The target is small ribosomal subunit protein bS6 from Spirochaetota, possibly a single domain of it.

Target sequence: MSVIVKILSAARPSAVRQKFQREEVDVTNYELIVILRINDSLESNKEKARSILQKYGVTFNSEDHWGTRRLAYMIDGEKDGCYLNWNIQAPPDAVQKVITEYRLNGDILRYLFVKVKKKKVA

Starting nanobody binder, numbered sequentially along the chain: QVQLVESGGGLVQPGGSLRLSCAASGSISYIVAMGWYRQAPGEQRESVASMWADDSTDYADSVKGRFTISRDNAKNTVALQMNSLKPEDTAVYYCHALILQSSQLVDYWGQGTQVTVSS

Backbone model:
């Protein structure tokens, strides 16, 4: 009986080419944009946002902190916001769980998960 | 490269209505937000209405209740329904899009469409 293992960037290579009755959980790559309110809790909110991702098994390919920027459109009365650009790998259902928790924090103004197409490995 | 094309401007009497439309085309990776700005002669360009990728909207106080931003049947098209138009709404209206492109946020602007509210 062959086991087919789906391959992600950090996952098992395709050298094991067999069909399986069970499949390993695949991850999806996202470019996540988070916009945070500028206040005294800014640094703790960055850590909260990161910790929530990690709690649900999300891993980071890169973490870019773009800093404070003028918002193109005002959000909840704020003219400026702090931008995070995080490239992540998320297991199934992790994004919805993260969104549910992010929604409870009024200092997280926007959280946009953008699917990233997989790159071919040379 | 992204191109924004506005349509629907024109001349209308006070109390009238116009519908502006804006379509984004080209090499579009992800539209974070789209919206409308306007600029009257001698004034600064101001935000009028916006729609974010999660369908959240915002409006300038001067247009709330009269203008409605919506997404037409395509994700890359937004419309602005302008009702109960007043002379002070006279301006050039610009479509704007904030696009995530190569891990950068890039602003794109249309060429503008004139809206004139006059008797």

None of these binders has been made or tested, so all structures and binding effects are predictions.

The binder's Ser29, in CDR1, has no stable contact with the target. Does Ser29→Tyr weaken or strengthen the association?

Prediction: It strengthens it. The tyrosine lies against the target's Val114 and hydrogen-bonds to the backbone of Lys115. It probably helps by reaching nonpolar surface and a polar partner that serine is too short to use. This mutant becomes the running best.

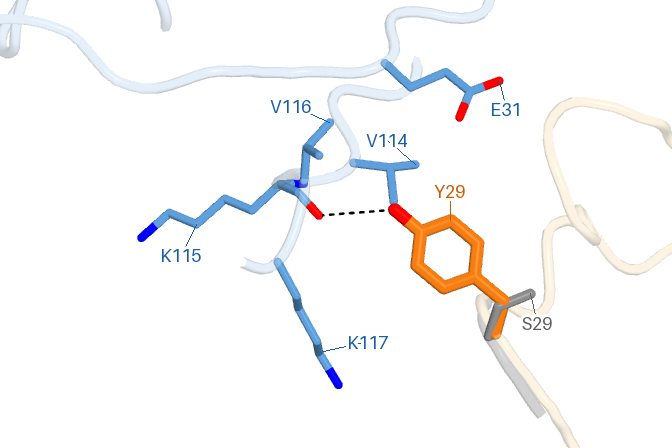
Ser29→Tyr near the target's Val114 and Lys115, with the old side chain gray, the new one orange and target residues blue. Here and below, any dashes link polar atoms that lie close in one sampled model; the text follows the consensus of the predictions, so the two can differ.

Next door, the binder's Tyr30 also rests on the target's Val114. What would you expect from Tyr30→Thr?

Prediction: Expect weaker binding. Threonine still touches Val114, so the contacts do not explain the drop. Tyr30 stays in the running best.

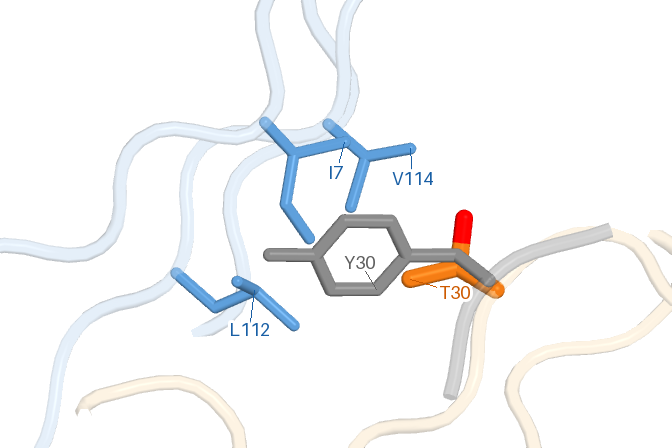
Tyr30→Thr with the target's Ile7, Leu112 and Val114.

Gly35, in the binder's CDR1, makes a backbone hydrogen bond to the target's Tyr73. Does the binder hold the target better with Gly35→Leu?

Prediction: No, worse. Leucine touches Tyr73, but the hydrogen bond goes, and the binder's Ala33 and Tyr37 lose their hold on that ring. Its Tyr29 also leaves Val114. New contacts elsewhere, including a salt bridge from the binder's Asp58 to the target's Arg110, do not compensate. Glycine probably leaves room that Tyr73 needs, and it is kept.

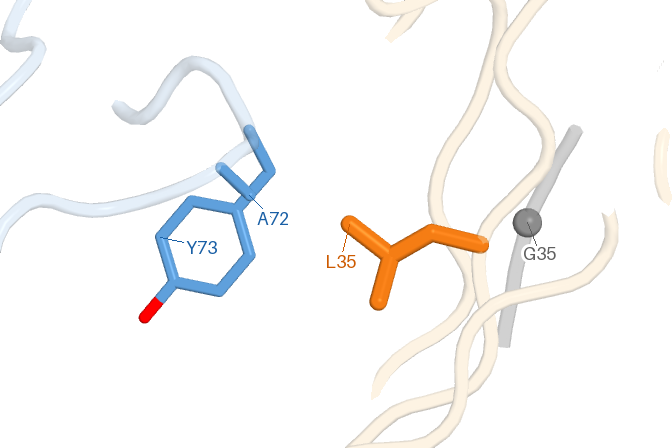
Gly35→Leu beside the target's Ala72 and Tyr73.

The binder's Trp52, in CDR2, spans the target's Ile35, Tyr73, Ile75 and Arg110. Is Trp52→Leu worth making?

Prediction: No, binding falls sharply. Leucine keeps only the Arg110 contact, although the binder's Ser103 gains a backbone hydrogen bond to the target's Asn85. Leucine is hydrophobic too, but it seems too small to cover the patch that the broad indole ring does. Trp52 remains.

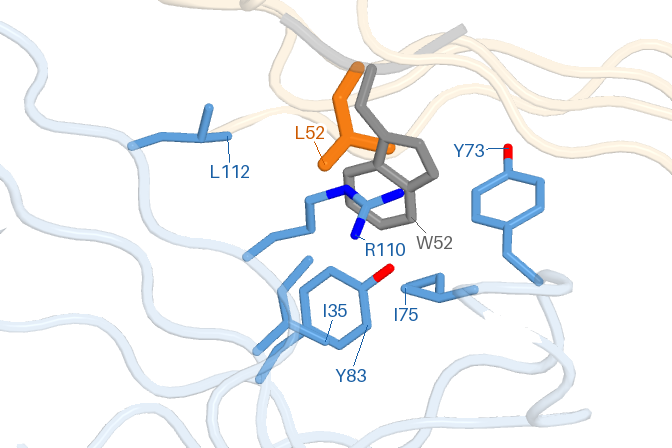
Trp52→Leu among the target's Ile35, Tyr73, Ile75 and Arg110.

Ala33, in the binder's CDR1, sits against the target's Tyr73. Does Ala33→Gln loosen or tighten the binder's grip?

Prediction: It loosens it greatly. Glutamine only grazes the target's Ala72 and Tyr73. The binder's Gly35 and His96 both lose their hydrogen bonds to Tyr73, and its Trp52 loses contact with the ring, while a few contacts form elsewhere. The longer, polar side chain probably unseats Tyr73 from a close-fitting site. Alanine is retained.

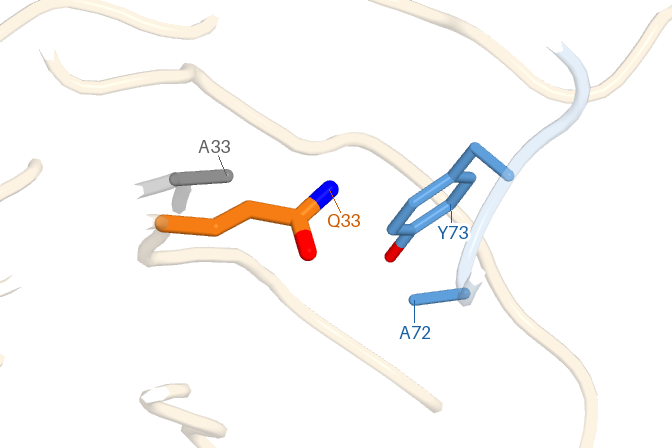
Ala33→Gln next to the target's Ala72 and Tyr73.

In CDR3, the binder's Leu105 lies on the target's Trp66 and Tyr83. Does the Leu105→Trp mutant retain less affinity than the running best?

Prediction: Yes, far less. Tryptophan keeps both aromatic partners and also reaches the target's Ile33 and Ile35. However, the binder's Tyr29, Val32 and Leu100 lose their contacts with Val114, Leu112 and Ile33, respectively. The bulky ring may gain its own contacts by displacing other parts of the binder. The mutation is dropped.

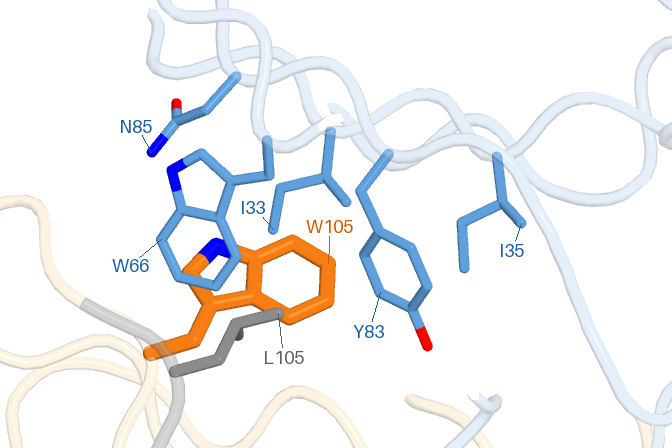
Leu105→Trp with the target's Ile33, Ile35, Trp66 and Tyr83.

The binder's Val32, in CDR1, touches Leu112 on a strand of the target. Does Val32→Tyr weaken or strengthen the association?

Prediction: It weakens it greatly. Tyrosine keeps Leu112 and adds the target's Ile33, and the binder's Tyr30 now reaches Leu112 as well. These contacts alone do not account for the loss, though a large ring may be hard to fit here without strain. The running best is unchanged.

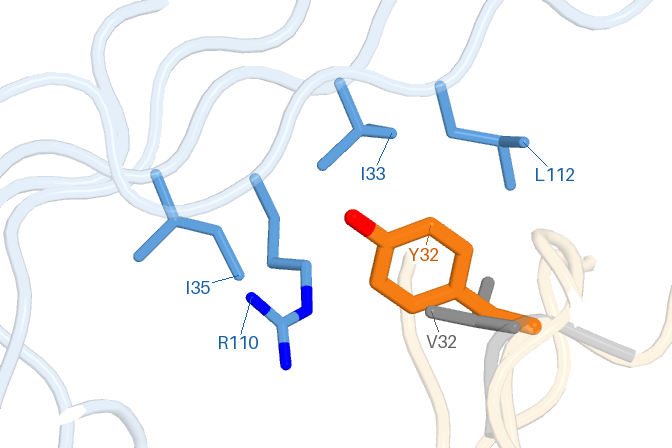
Val32→Tyr near the target's Ile33 and Leu112.

In the binder's CDR3, Leu98 brushes the target's Ala72 and Tyr83, while Leu105 rests on Trp66 and Tyr83. What would you expect from Leu98→Phe/Leu105→Ile?

Prediction: Expect much weaker binding. Phe98 settles against Ala72 and Tyr83, Ile105 adds the target's Ile33 to its partners, and the binder's Asp58 forms a salt bridge with Arg110. The added contacts do not explain the result, and neither mutation can be blamed individually. Both leucines stay.

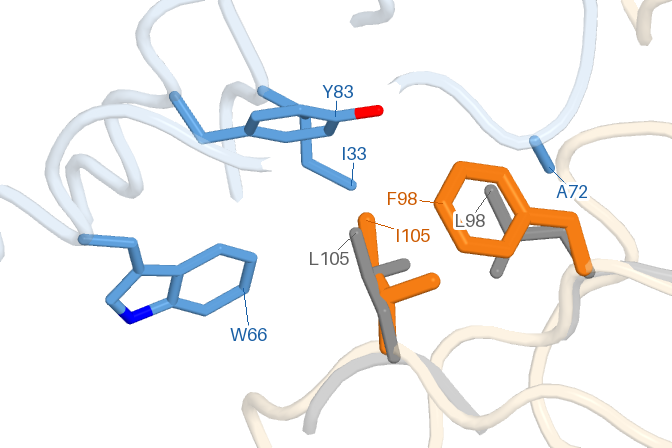
Leu98→Phe/Leu105→Ile with the target's Ile33, Trp66, Ala72 and Tyr83.

Asp58, in the binder's CDR2, makes only glancing contact with the target's Met74. Does the binder do better with Asp58→Arg?

Prediction: No, it binds much worse. Arginine lies more fully against Met74, which offers no explanation. Charge may matter, since Asp58 pairs with the target's Arg110 in two earlier mutants and arginine cannot form that salt bridge. Asp58 is kept.

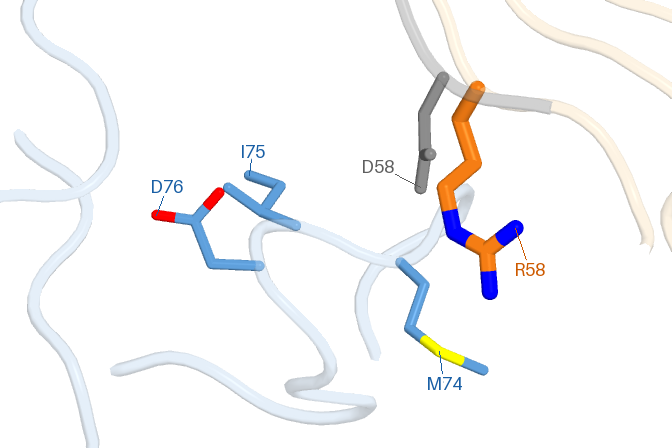
Asp58→Arg beside the target's Met74, Ile75 and Asp76.

The binder's Asp54, also in CDR2, skims the target's Arg110 and Leu112. Is Asp54→Gly worth making?

Prediction: Not for binding, which stays about the same. Glycine makes no lasting contact, suggesting that the aspartate contributes little in this design. The running best keeps Asp54.

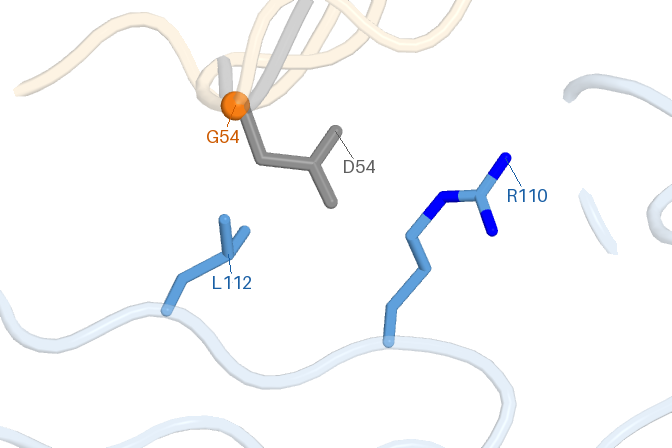
Asp54→Gly near the target's Arg110 and Leu112.

Nearby, the binder's Ser56 only just reaches the target's Arg110. Does Ser56→Arg loosen or tighten the grip?

Prediction: It tightens it. The new arginine hydrogen-bonds to the backbone of the target's Leu109 and lies along Arg110, while the binder's Asp54 gains contact with Leu112. Two positive charges are now close together, but the hydrogen bond and the packing of the long side chain apparently outweigh any repulsion. This mutant is the new running best, carrying Tyr29 and Arg56.

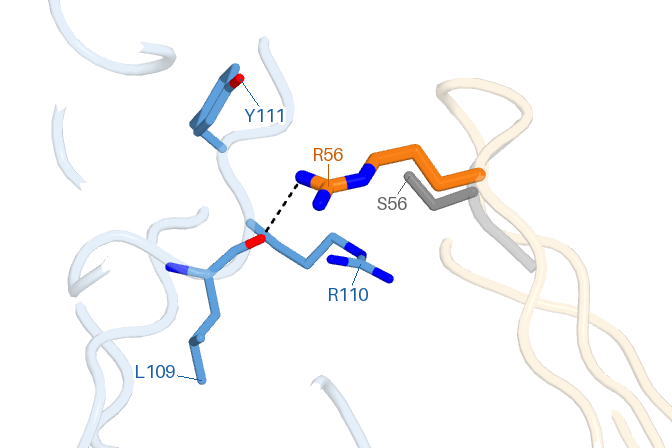
Ser56→Arg with the target's Leu109, Arg110 and Tyr111.

In this running best, the binder's Tyr29 rests on the target's Val114. Does the Tyr29→Asp mutant retain less affinity?

Prediction: Yes, it retains less. Like the original serine, aspartate finds no stable partner. A short, charged side chain is probably a poor substitute for an aromatic ring against valine. Tyr29 stays.

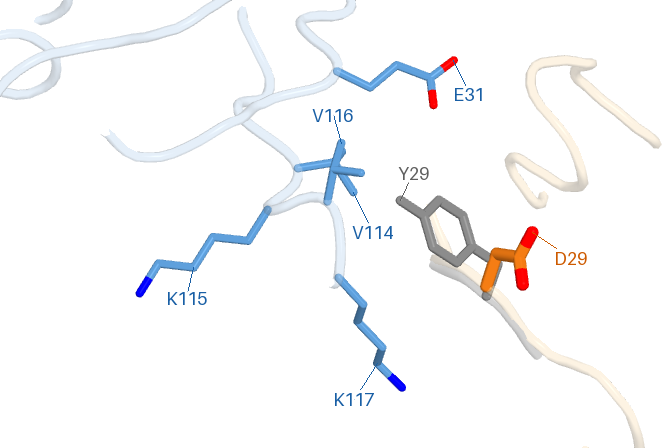
Tyr29→Asp near the target's Glu31, Val114 and Lys115.

The binder's Tyr30 and Val32 contact the target's Val114 and Leu112, respectively. Does Tyr30→Ser/Val32→Ala weaken or strengthen the association?

Prediction: It strengthens it. Ser30 still touches Val114, while Ala32 hardly reaches Leu112. Elsewhere, the binder's Leu100 gains Leu112, and its Asp54 trades Leu112 for a salt bridge with the target's Arg103. The binder's Arg56 also comes near that positive charge, and its Trp52 loses Tyr73.

Smaller CDR1 side chains may let the other loops settle differently. That would fit the poor result with tyrosine at 32, but threonine at 30 also does worse, so shrinking is no general rule. Neither mutation can take the credit alone, and both enter the running best.

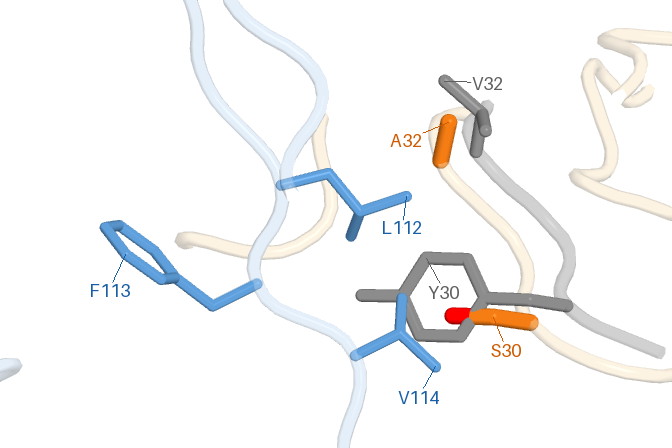
Tyr30→Ser/Val32→Ala along the target's Leu112, Phe113 and Val114.

The binder's Tyr29 still lies on the target's Val114, and its Trp52 covers Ile35, Ile75 and Arg110. What would you expect from Tyr29→Asp/Trp52→Glu?

Prediction: Expect far weaker binding. The model cannot place this mutant reliably on the target, so no new contacts can be described. Both mutations replace an aromatic ring with a negative charge at largely nonpolar surface, a plausible cause. Tyr29→Asp is already unfavorable alone, but the share due to Trp52→Glu is not isolated. Neither is carried forward.

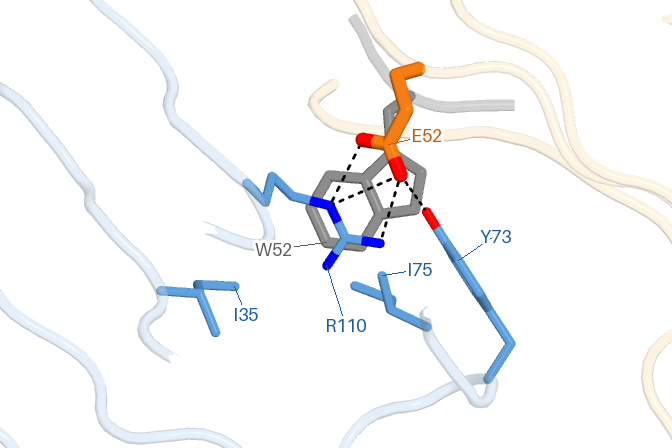
Trp52→Glu with the target's Ile35, Tyr73, Ile75 and Arg110.

Asp107, in the binder's CDR3, lightly touches the target's Ala72. Does the binder hold the target better with Asp107→Ser?

Prediction: No, worse. Serine has no steady contact with the target, but losing so faint a touch hardly explains the drop. The aspartate might help shape CDR3, and it is retained.

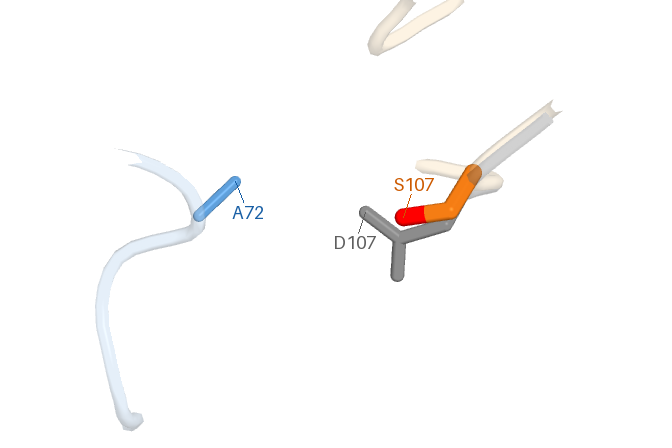
Asp107→Ser beside the target's Ala72.

The best design overall carries Ser29→Tyr/Tyr30→Ser/Val32→Ala/Ser56→Arg. It is predicted to bind far better than the starting nanobody, and its interface is modelled with confidence.

Final sequence: QVQLVESGGGLVQPGGSLRLSCAASGSIYSIAAMGWYRQAPGEQRESVASMWADDRTDYADSVKGRFTISRDNAKNTVALQMNSLKPEDTAVYYCHALILQSSQLVDYWGQGTQVTVSS

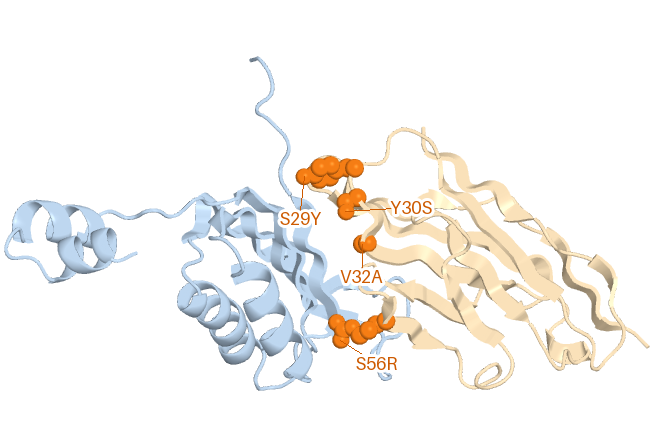
The final complex, with the target pale blue, the binder pale orange and the side chains that differ from the start as orange spheres.

The predictions favor a binder that fits closely around the target's Tyr73. The binder's Ala33, Tyr37, Ser50 and His96 lie against that ring, Gly35 and His96 hydrogen-bond to the residue, and Tyr37 bonds to the backbone of the target's Ala72. Binder positions 33 and 35 should stay very small.

Along the target's strands, the predictions favor hydrophobic side chains of the right size. These are the binder's Trp52 over Ile35, Ile75 and Arg110, its Tyr29 on Val114, and its Leu105 on Trp66 and Tyr83. The binder's Leu100, never varied, covers Glu31, Ile33, Leu112 and Val114, while its Ser103 hydrogen-bonds to Glu31. Ser30 and Ala32 are favored as a pair.

Facing the target's Arg103 and Arg110, the predictions favor mixed charges in CDR2. The binder's Arg56 lies against both, Asp58 pairs with Arg110, and Asp54 pairs with Arg103, though it appears dispensable before that bridge forms. The changes to avoid are extra bulk at binder positions 32, 33, 35 and 105, loss of the rings at 29 and 52, arginine at 58, and serine in place of Asp107. Added contacts alone are a poor guide, since several mutants gain them and are still predicted to bind much worse.